# Substitutions in a minibinder against MIX23

The target is protein MIX23 from Artemia franciscana.

Target sequence: MPLSCDDFLEFEDNIKKLRTVDDKIIYALNTKIPTESFKAQVDATGSCKALYEELKASHKERLDSIKHCISVSAENVHRLRDKKSTDFPENTNAVKSLKKEQSKLRLLKTEANVEEILQEKTLKTYYERCRSFYKPPDSHF

Starting binder sequence: GKMEFIREKANRIRELRSQIKKAKKKLKKNEHNKKSDEYFNDKVELNTLKMQLVATVQELDDHLDKYFPDGKLQKKYGKLMDVDELFD

The two are predicted to dock like this:
């Protein structure tokens, strides 16, 4: 189910909950990726591959959700600008609605920036721990 | 009361503006080491502060619209509440 774009604070809370996947993956990297035996190295390759696929899916879901809400909010801004331009200046509700939607769009764009920074940081940790065991085929890290 | 809310939010906005100025300065000072954990954390902190400022400004603006609808207080606090330059 896609996240609701109606309330930014609710959306942000839901994105923060989805970000706990990164914490779980970091924990798994620290506890399941061994450094010592040949047999443990075989298990580590499979584990690194599985963790990468889980991380990739989670990161895609989160970024797509933010970009979707940016698109929805941008459409709403255009719609509200058209309404403002056809209304005489006494329509202060249309002006207030436009101002609020523009603020929401700014917040969503900032959230996308934060998400990209957090994704890069988690991927850096993933690569440092898994570079000896598995190199993802679509990686440019 | 209604005026105390305004004072509290205005003070918070001033604090956030000061923190954003310091965070921008720190980020620029460290831009030579863009792969460091410190630089990543500085970028997250700056964007988090920007989000807090926009949210706080919206709270104050909504409060003024609700309880002081003549627009005089929006005009008085207009410069303090102007966040457009943060997103250029």
């Amino acid at each position: 189910m896609p996240l609701s774009c109606d309330d930014f604070l609710e959306f942000e809370d839901n994105i923060k909950k989805l970000r706990t996947v990164d914490d779980k993956i970091i924990y798994a990297l620290n506890t399941k990726i061994p450094t010592e035996s040949f047999k443990a190295q075989v298990d580590a390759t499979g584990s690194c591959k599985a963790l990468y696929e889980e991380l990739k899916a989670s990161h895609k879901e989160r970024l797509d959700s933010i970009k979707h809400c940016i698109s929805v909010s941008a459409e709403n801004v255009h719609r509200l600008r058209d309404k403002k331009s056809t209304d005489f200046p006494e329509n202060t509700n249309a002006v207030k609605s436009l101002k609020k939607e523009q603020s929401k769009l700014r917040l969503l764009k900032t959230e996308a920036n934060v998400e990209e920074i957090l994704q890069e940081k988690t991927l850096k940790t993933y690569y440092e721990r898994c570079r000896s065991f598995y190199k993802p085929p679509d990686s440019h890290f | 009361g209604k005026m105390e809310f305004i004072r509290e939010k205005a003070n918070r906005i001033r604090e956030l503006r000061s923190q954003i100025k310091k965070a921008k300065k720190k980020l620029k000072k460290n831009e030579h080491n863009k792969k460091s954990d410190e630089y990543f954390n500085d970028k997250v902190e700056l964007n988090t502060l920007k989000m807090q400022l926009v949210a706080t400004v919206q709270e104050l603006d909504d409060h003024l619209d609700k309880y002081f609808p003549d627009g005089k207080l929006q005009k008085k606090y207009g410069k303090l509440m102007d966040v457009d330059e943060l997103f250029d």

All structures and effects on binding described here are computer predictions, not measurements.

## Asp37Ile + Phe40Arg + Gln58Tyr + Asp62His

How do these helix 2 substitutions compare with the starting design, our first reference? The variant ranks far worse. In the reference, Asp37 and Asp62 form salt bridges with target Lys124 and Lys100, Phe40 rests against target Ile117 and Glu120, and Gln58 only grazes the surface. The variant cannot be placed reliably on the target, so its contacts are unknown.

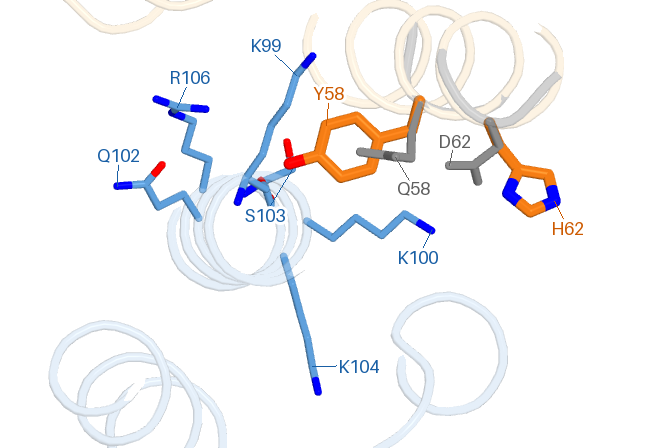
Gln58Tyr + Asp62His overlaid on the reference pose near target Lys100 and Ser103, with old side chains gray, new ones orange and target residues blue. Throughout, dashed lines are the polar contacts of just the one model drawn; some don't hold up in repeat predictions, and the text doesn't count them.

## Asp65Ala

What does trimming this helix 2 aspartate do? Computed binding goes down. Asp65 lies against target Lys96, and alanine plausibly forfeits a charge attraction there, though no dependable model of the variant complex confirms this.

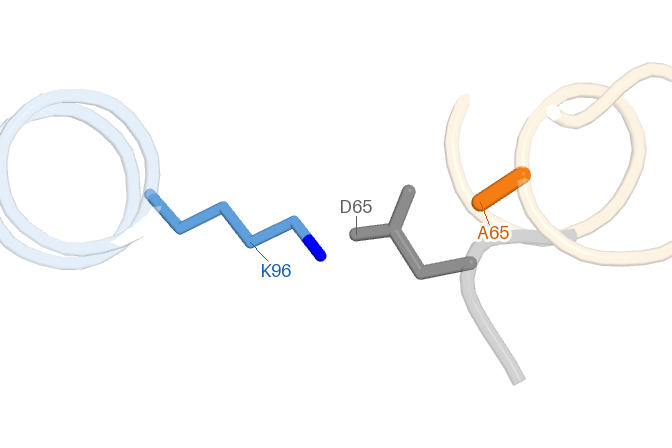
Asp65Ala beside target Lys96.

## Lys43Ile + Val54Ala + Asp65Ala + Phe87Tyr

What if Asp65Ala comes with other changes in helices 2 and 4? The combination ranks worse. Lys43, Val54 and Phe87 originally touch target Ile117, Leu107 and Arg106, respectively. The variant's placement is uncertain, and since Asp65Ala is unfavorable alone, its companions cannot be judged.

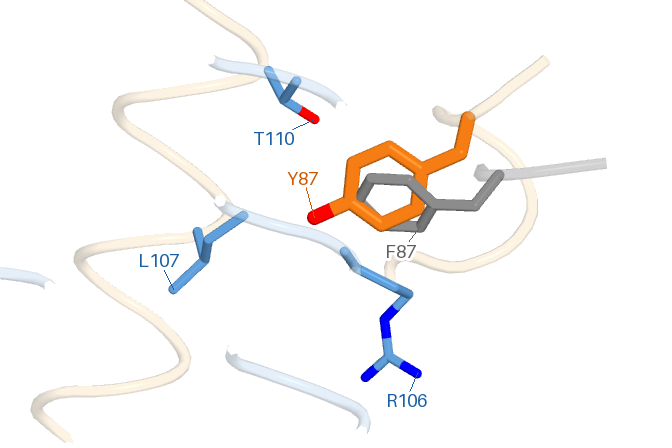
Phe87Tyr with target Arg106, Leu107 and Thr110.

## Thr48Arg + Gln58Met

How do arginine and methionine fare on helix 2? The variant ranks far better and becomes the reference. Where Gln58 only brushes target Lys100 and Ser103, Met58 settles against Ser103, suggesting that a flexible nonpolar chain fits there. Thr48 has no stable contact, and Arg48 sits near the similarly charged target Arg19, which offers no obvious benefit.

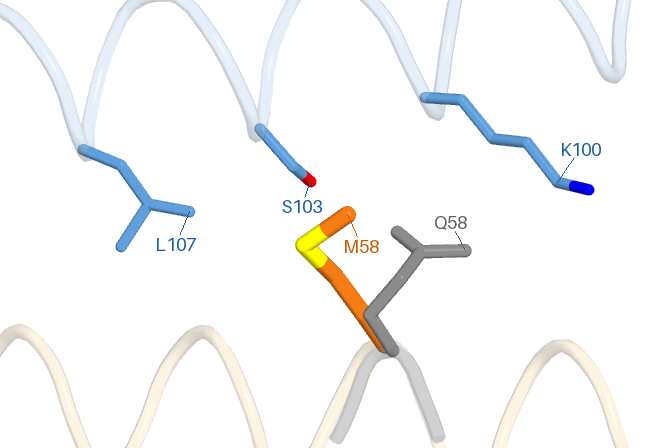
Gln58Met with target Lys100, Ser103 and Leu107.

## Phe87Glu

What happens when an acid replaces this helix 4 ring? The substitution is predicted to be damaging. Phe87 lies against target Arg106, whereas Glu87 forms a salt bridge with it. An exposed charge pair competes with water, and may be worth less here than a broad aromatic face against arginine.

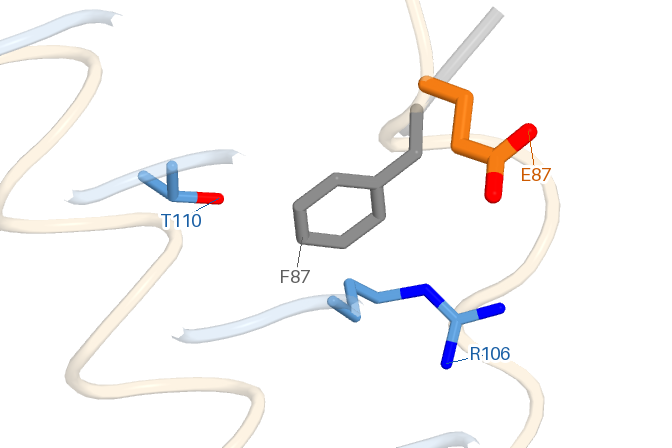
Phe87Glu with target Arg106 and Thr110.

## Phe40Ala + Lys43Tyr + Asn47Leu + Asp65Ser

What follows from these changes along helix 2? Computed binding drops sharply. Phe40 covers target Glu120, Lys121 and Lys124, while Ala40 scarcely reaches target Ile117. Tyr43 and Leu47 keep their predecessors' partners, and Ser65 hydrogen-bonds to target Lys96. Elsewhere, Ala55 meets target Leu9, and Asp61 loses its salt bridge to target Lys99. Lost bulk at 40 and lost charge at 65 may both contribute.

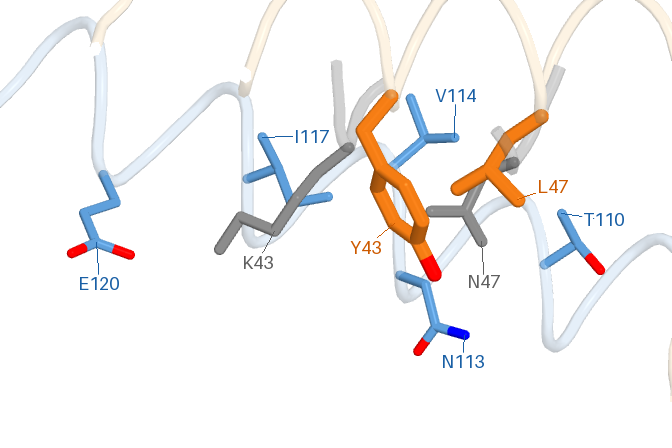
Lys43Tyr + Asn47Leu with target Thr110, Val114 and Ile117.

## Met58Gln

What if position 58 returns to glutamine while Arg48 stays? The variant is predicted to bind far more weakly. Gln58 hydrogen-bonds to target Ser103 in place of methionine's packing, and farther along the helix Phe40 and Val44 lose touch with target Lys121 and Leu118, respectively. This reversal isolates Met58 as important to the earlier gain, probably through nonpolar contact that a hydrogen bond does not replace.

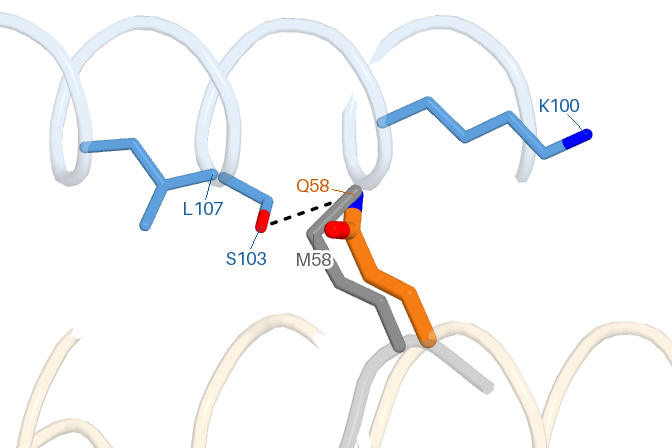
Met58Gln with target Lys100, Ser103 and Leu107.

## Lys43Ala + Asn47Lys + Asp62Asn + Asp65Gln

How does rearranging the charges on helix 2 play out? The variant ranks worse. Lys47 adds a salt bridge to target Glu111, but positions 43, 62 and 65 let go of target Ile117, Lys100 and Lys96. The binder also shifts, and Asn41 loses its hydrogen bond to target Lys121. The new pairings, including Asp37 with that lysine, apparently fail to compensate.

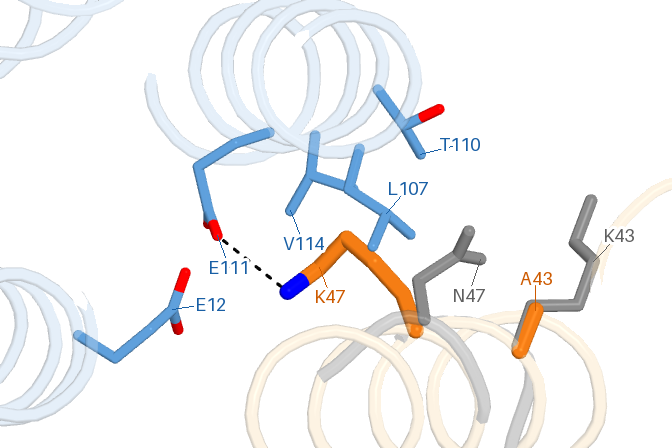
Lys43Ala + Asn47Lys near target Thr110, Glu111 and Val114, with the old binder overlaid on the new pose.

## Ala55Lys

What does a long, positive side chain do at this helix 2 position? It is predicted to be advantageous, and the variant becomes the reference. Ala55 has no lasting contact, whereas Lys55 reaches target Phe8, Leu9 and Leu107 and forms a salt bridge with target Glu12. Lysine's hydrocarbon stem and charged tip seem to suit this mixed patch, although Val44 loses contact with target Leu118.

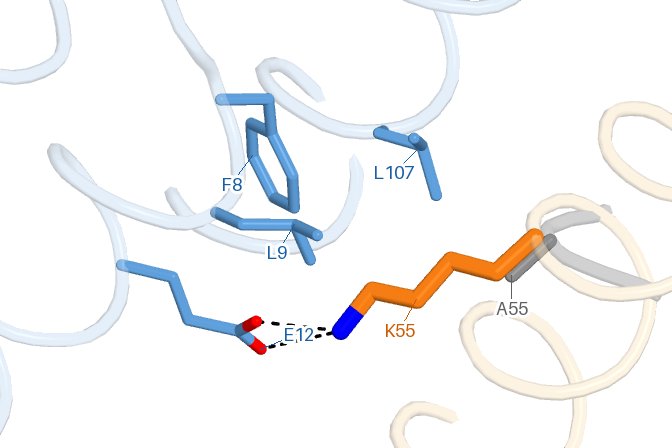
Ala55Lys with target Phe8, Leu9, Glu12 and Leu107.

## Met51Asn + Met58Ser

What happens when short polar residues replace the helix 2 methionines? Computed binding goes down. Asn51 keeps target Leu107 and Thr110 but no longer reaches Glu111, and Ser58 trades packing for a hydrogen bond to target Ser103. The result echoes Met58Gln, so the share due to position 51 is unclear.

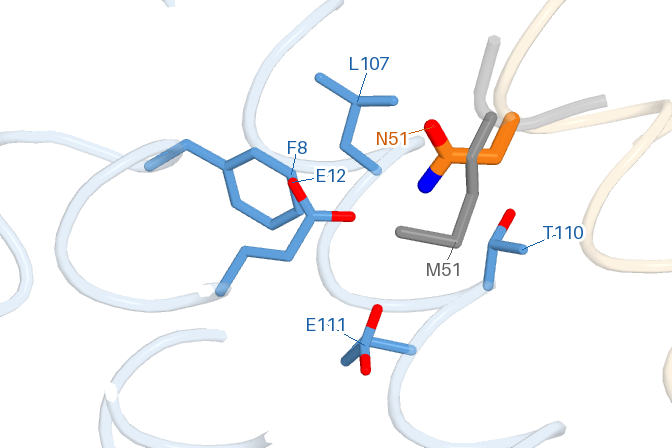
Met51Asn with target Leu107, Thr110 and Glu111.

## Lys43Arg + Val54Ile + Asp61Phe + Asp62Glu

How do larger side chains fare at these helix 2 sites? They are predicted to be tolerated, and the reference stays. Arg43 adds a salt bridge to target Glu120, and Ile54 extends beyond target Leu107 to Ser103 and Arg106. Phe61 leans on target Lys96 and Lys99, but positions 61 and 62 give up their salt bridges to target Lys99 and Lys100. Gains and losses may cancel, or each may matter little.

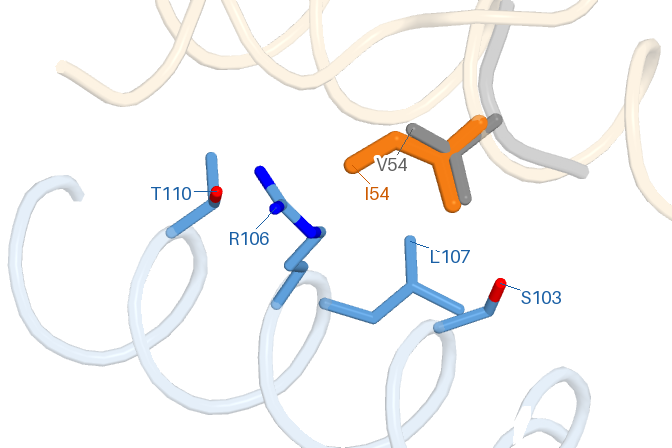
Val54Ile with target Ser103, Arg106 and Leu107.

## Asp62Glu

What does lengthening this acid do on its own? The variant ranks about the same and is not kept. Asp62 pairs with target Lys100, while Glu62 finds no stable partner, which suggests that this salt bridge contributes little.

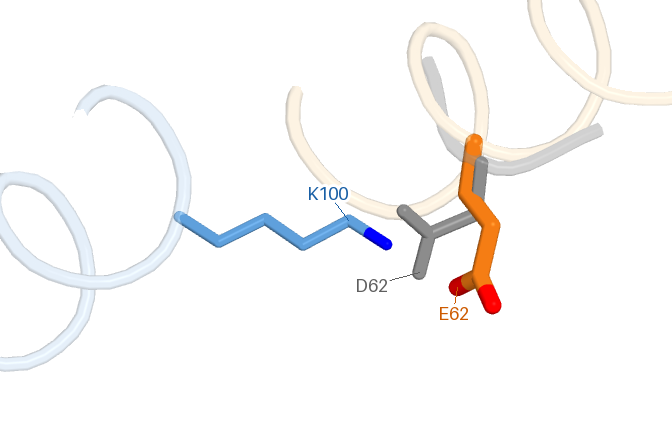
Asp62Glu beside target Lys100.

## Arg7Glu + Val44Ile + Lys66Glu + Gln74Glu

What comes of adding glutamates to helices 1, 2 and 3 while enlarging Val44? Computed binding is essentially unchanged, so the reference stands. Ile44 keeps target Ile117 and adds Leu118. The other positions start without stable contacts, and only Glu74 gains one, a salt bridge to target Lys99. The contacts do not explain why no gain follows.

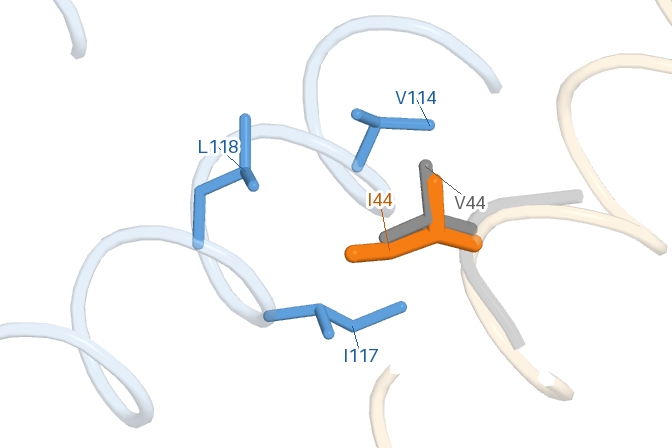
Val44Ile with target Val114, Ile117 and Leu118.

## Phe40Leu + Val44Leu + Lys50Leu + His63Asn

How does helix 2 fare with these leucines and an asparagine? The variant is predicted to bind more tightly and becomes the reference. Val44 touches only target Ile117, while Leu44 spans Val114, Ile117 and Leu118. Leu40 retains target Glu120 and Lys121, Leu50 just grazes target Thr110, and position 63 still has no stable partner.

Fuller coverage of the nonpolar patch is a plausible cause, but no substitution is isolated. Other contacts change too: Asn47 hydrogen-bonds to target Asn113, Asp65 forms a salt bridge with target Lys96, and Arg48 is no longer close to target Arg19.

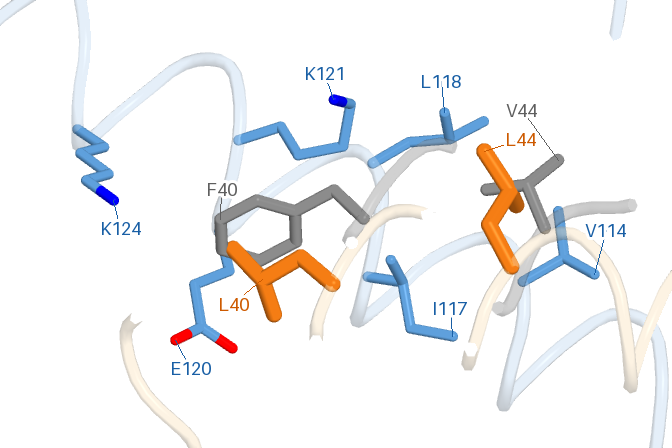
Phe40Leu + Val44Leu with target Val114, Ile117, Leu118, Glu120 and Lys121.

## Leu40Val + Leu50Trp + Lys55Arg + Phe87Trp

What if position 40 shrinks while other sites on helices 2 and 4 grow? The combination is predicted to be severely damaging. Val40 leaves target Glu120 and Lys121 for Leu118, and both tryptophans reach target Leu107. Arg55 pairs with target Asp7 instead of Glu12. The binder shifts, and Lys35 and Asp37 switch from target Lys124 to Lys121. The added bulk may force a poorer alignment, though no single cause can be identified.

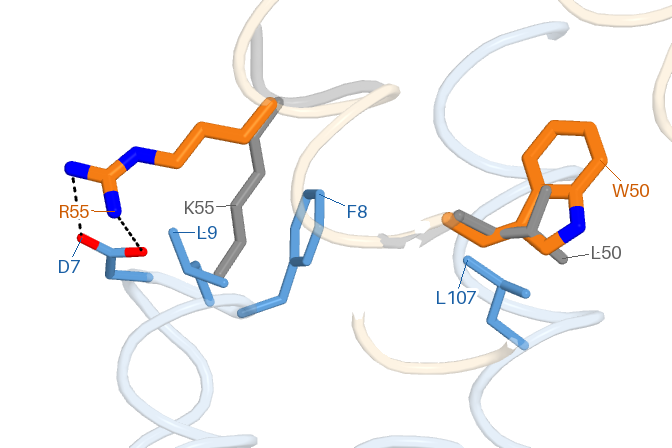
Leu50Trp + Lys55Arg near target Asp7, Phe8, Leu9 and Leu107, with the old binder overlaid on the new pose.

## Leu44Ile + Asn47Ala + Met58Gln + Asp61Glu

Where does this set of helix 2 changes rank? It ranks worse than the reference. Ile44 exchanges target Val114 for Lys121, and Ala47 loses the hydrogen bond to target Asn113. Gln58 still touches target Ser103, and Glu61 preserves the salt bridge to target Lys99. Met58Gln, unfavorable alone, is a likely contributor, though its contacts here do not show why.

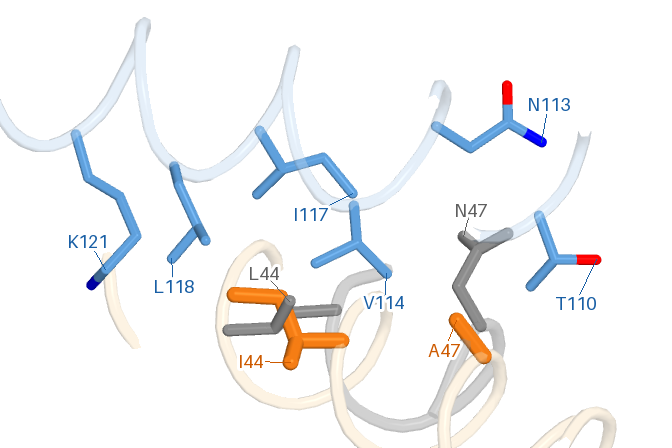
Leu44Ile + Asn47Ala with target Asn113, Val114, Ile117, Leu118 and Lys121.

## The final design and what the predictions favor

The best design carries Phe40Leu + Val44Leu + Thr48Arg + Lys50Leu + Ala55Lys + Gln58Met + His63Asn. It ranks far better than the start, and its interface is modelled with confidence.

Final binder sequence: GKMEFIREKANRIRELRSQIKKAKKKLKKNEHNKKSDEYLNDKLELNRLLMQLVKTVMELDDNLDKYFPDGKLQKKYGKLMDVDELFD

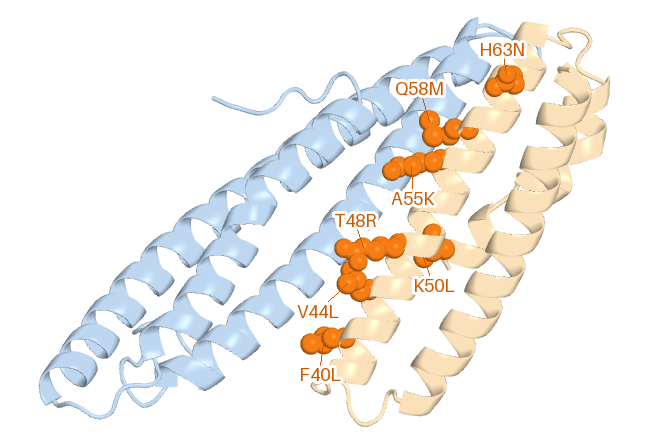
The final complex, with the target pale blue, the binder pale orange and side chains that differ from the start as orange spheres.

The predictions favor a binder whose helix 2 lies along the target from Lys96 to Lys124, with largely nonpolar contacts in the middle and acids facing lysines at either end. Single substitutions give the firmest support to methionine at 58 against target Ser103, lysine at 55 reaching target Phe8, Leu107 and Glu12, aspartate at 65 beside target Lys96, and, on helix 4, phenylalanine at 87 against target Arg106.

Grouped substitutions suggest, less firmly, a sizeable nonpolar residue at 40, leucine at 44 over target Val114, Ile117 and Leu118, asparagine at 47 and methionine at 51. The salt bridge from Asp62 appears dispensable.

The predictions argue against glutamine or serine at 58, glutamate at 87, removing the acid at 65, and combinations that shift the binder along the target. They also discourage giving up packing at 58 or 87 to gain a hydrogen bond or salt bridge.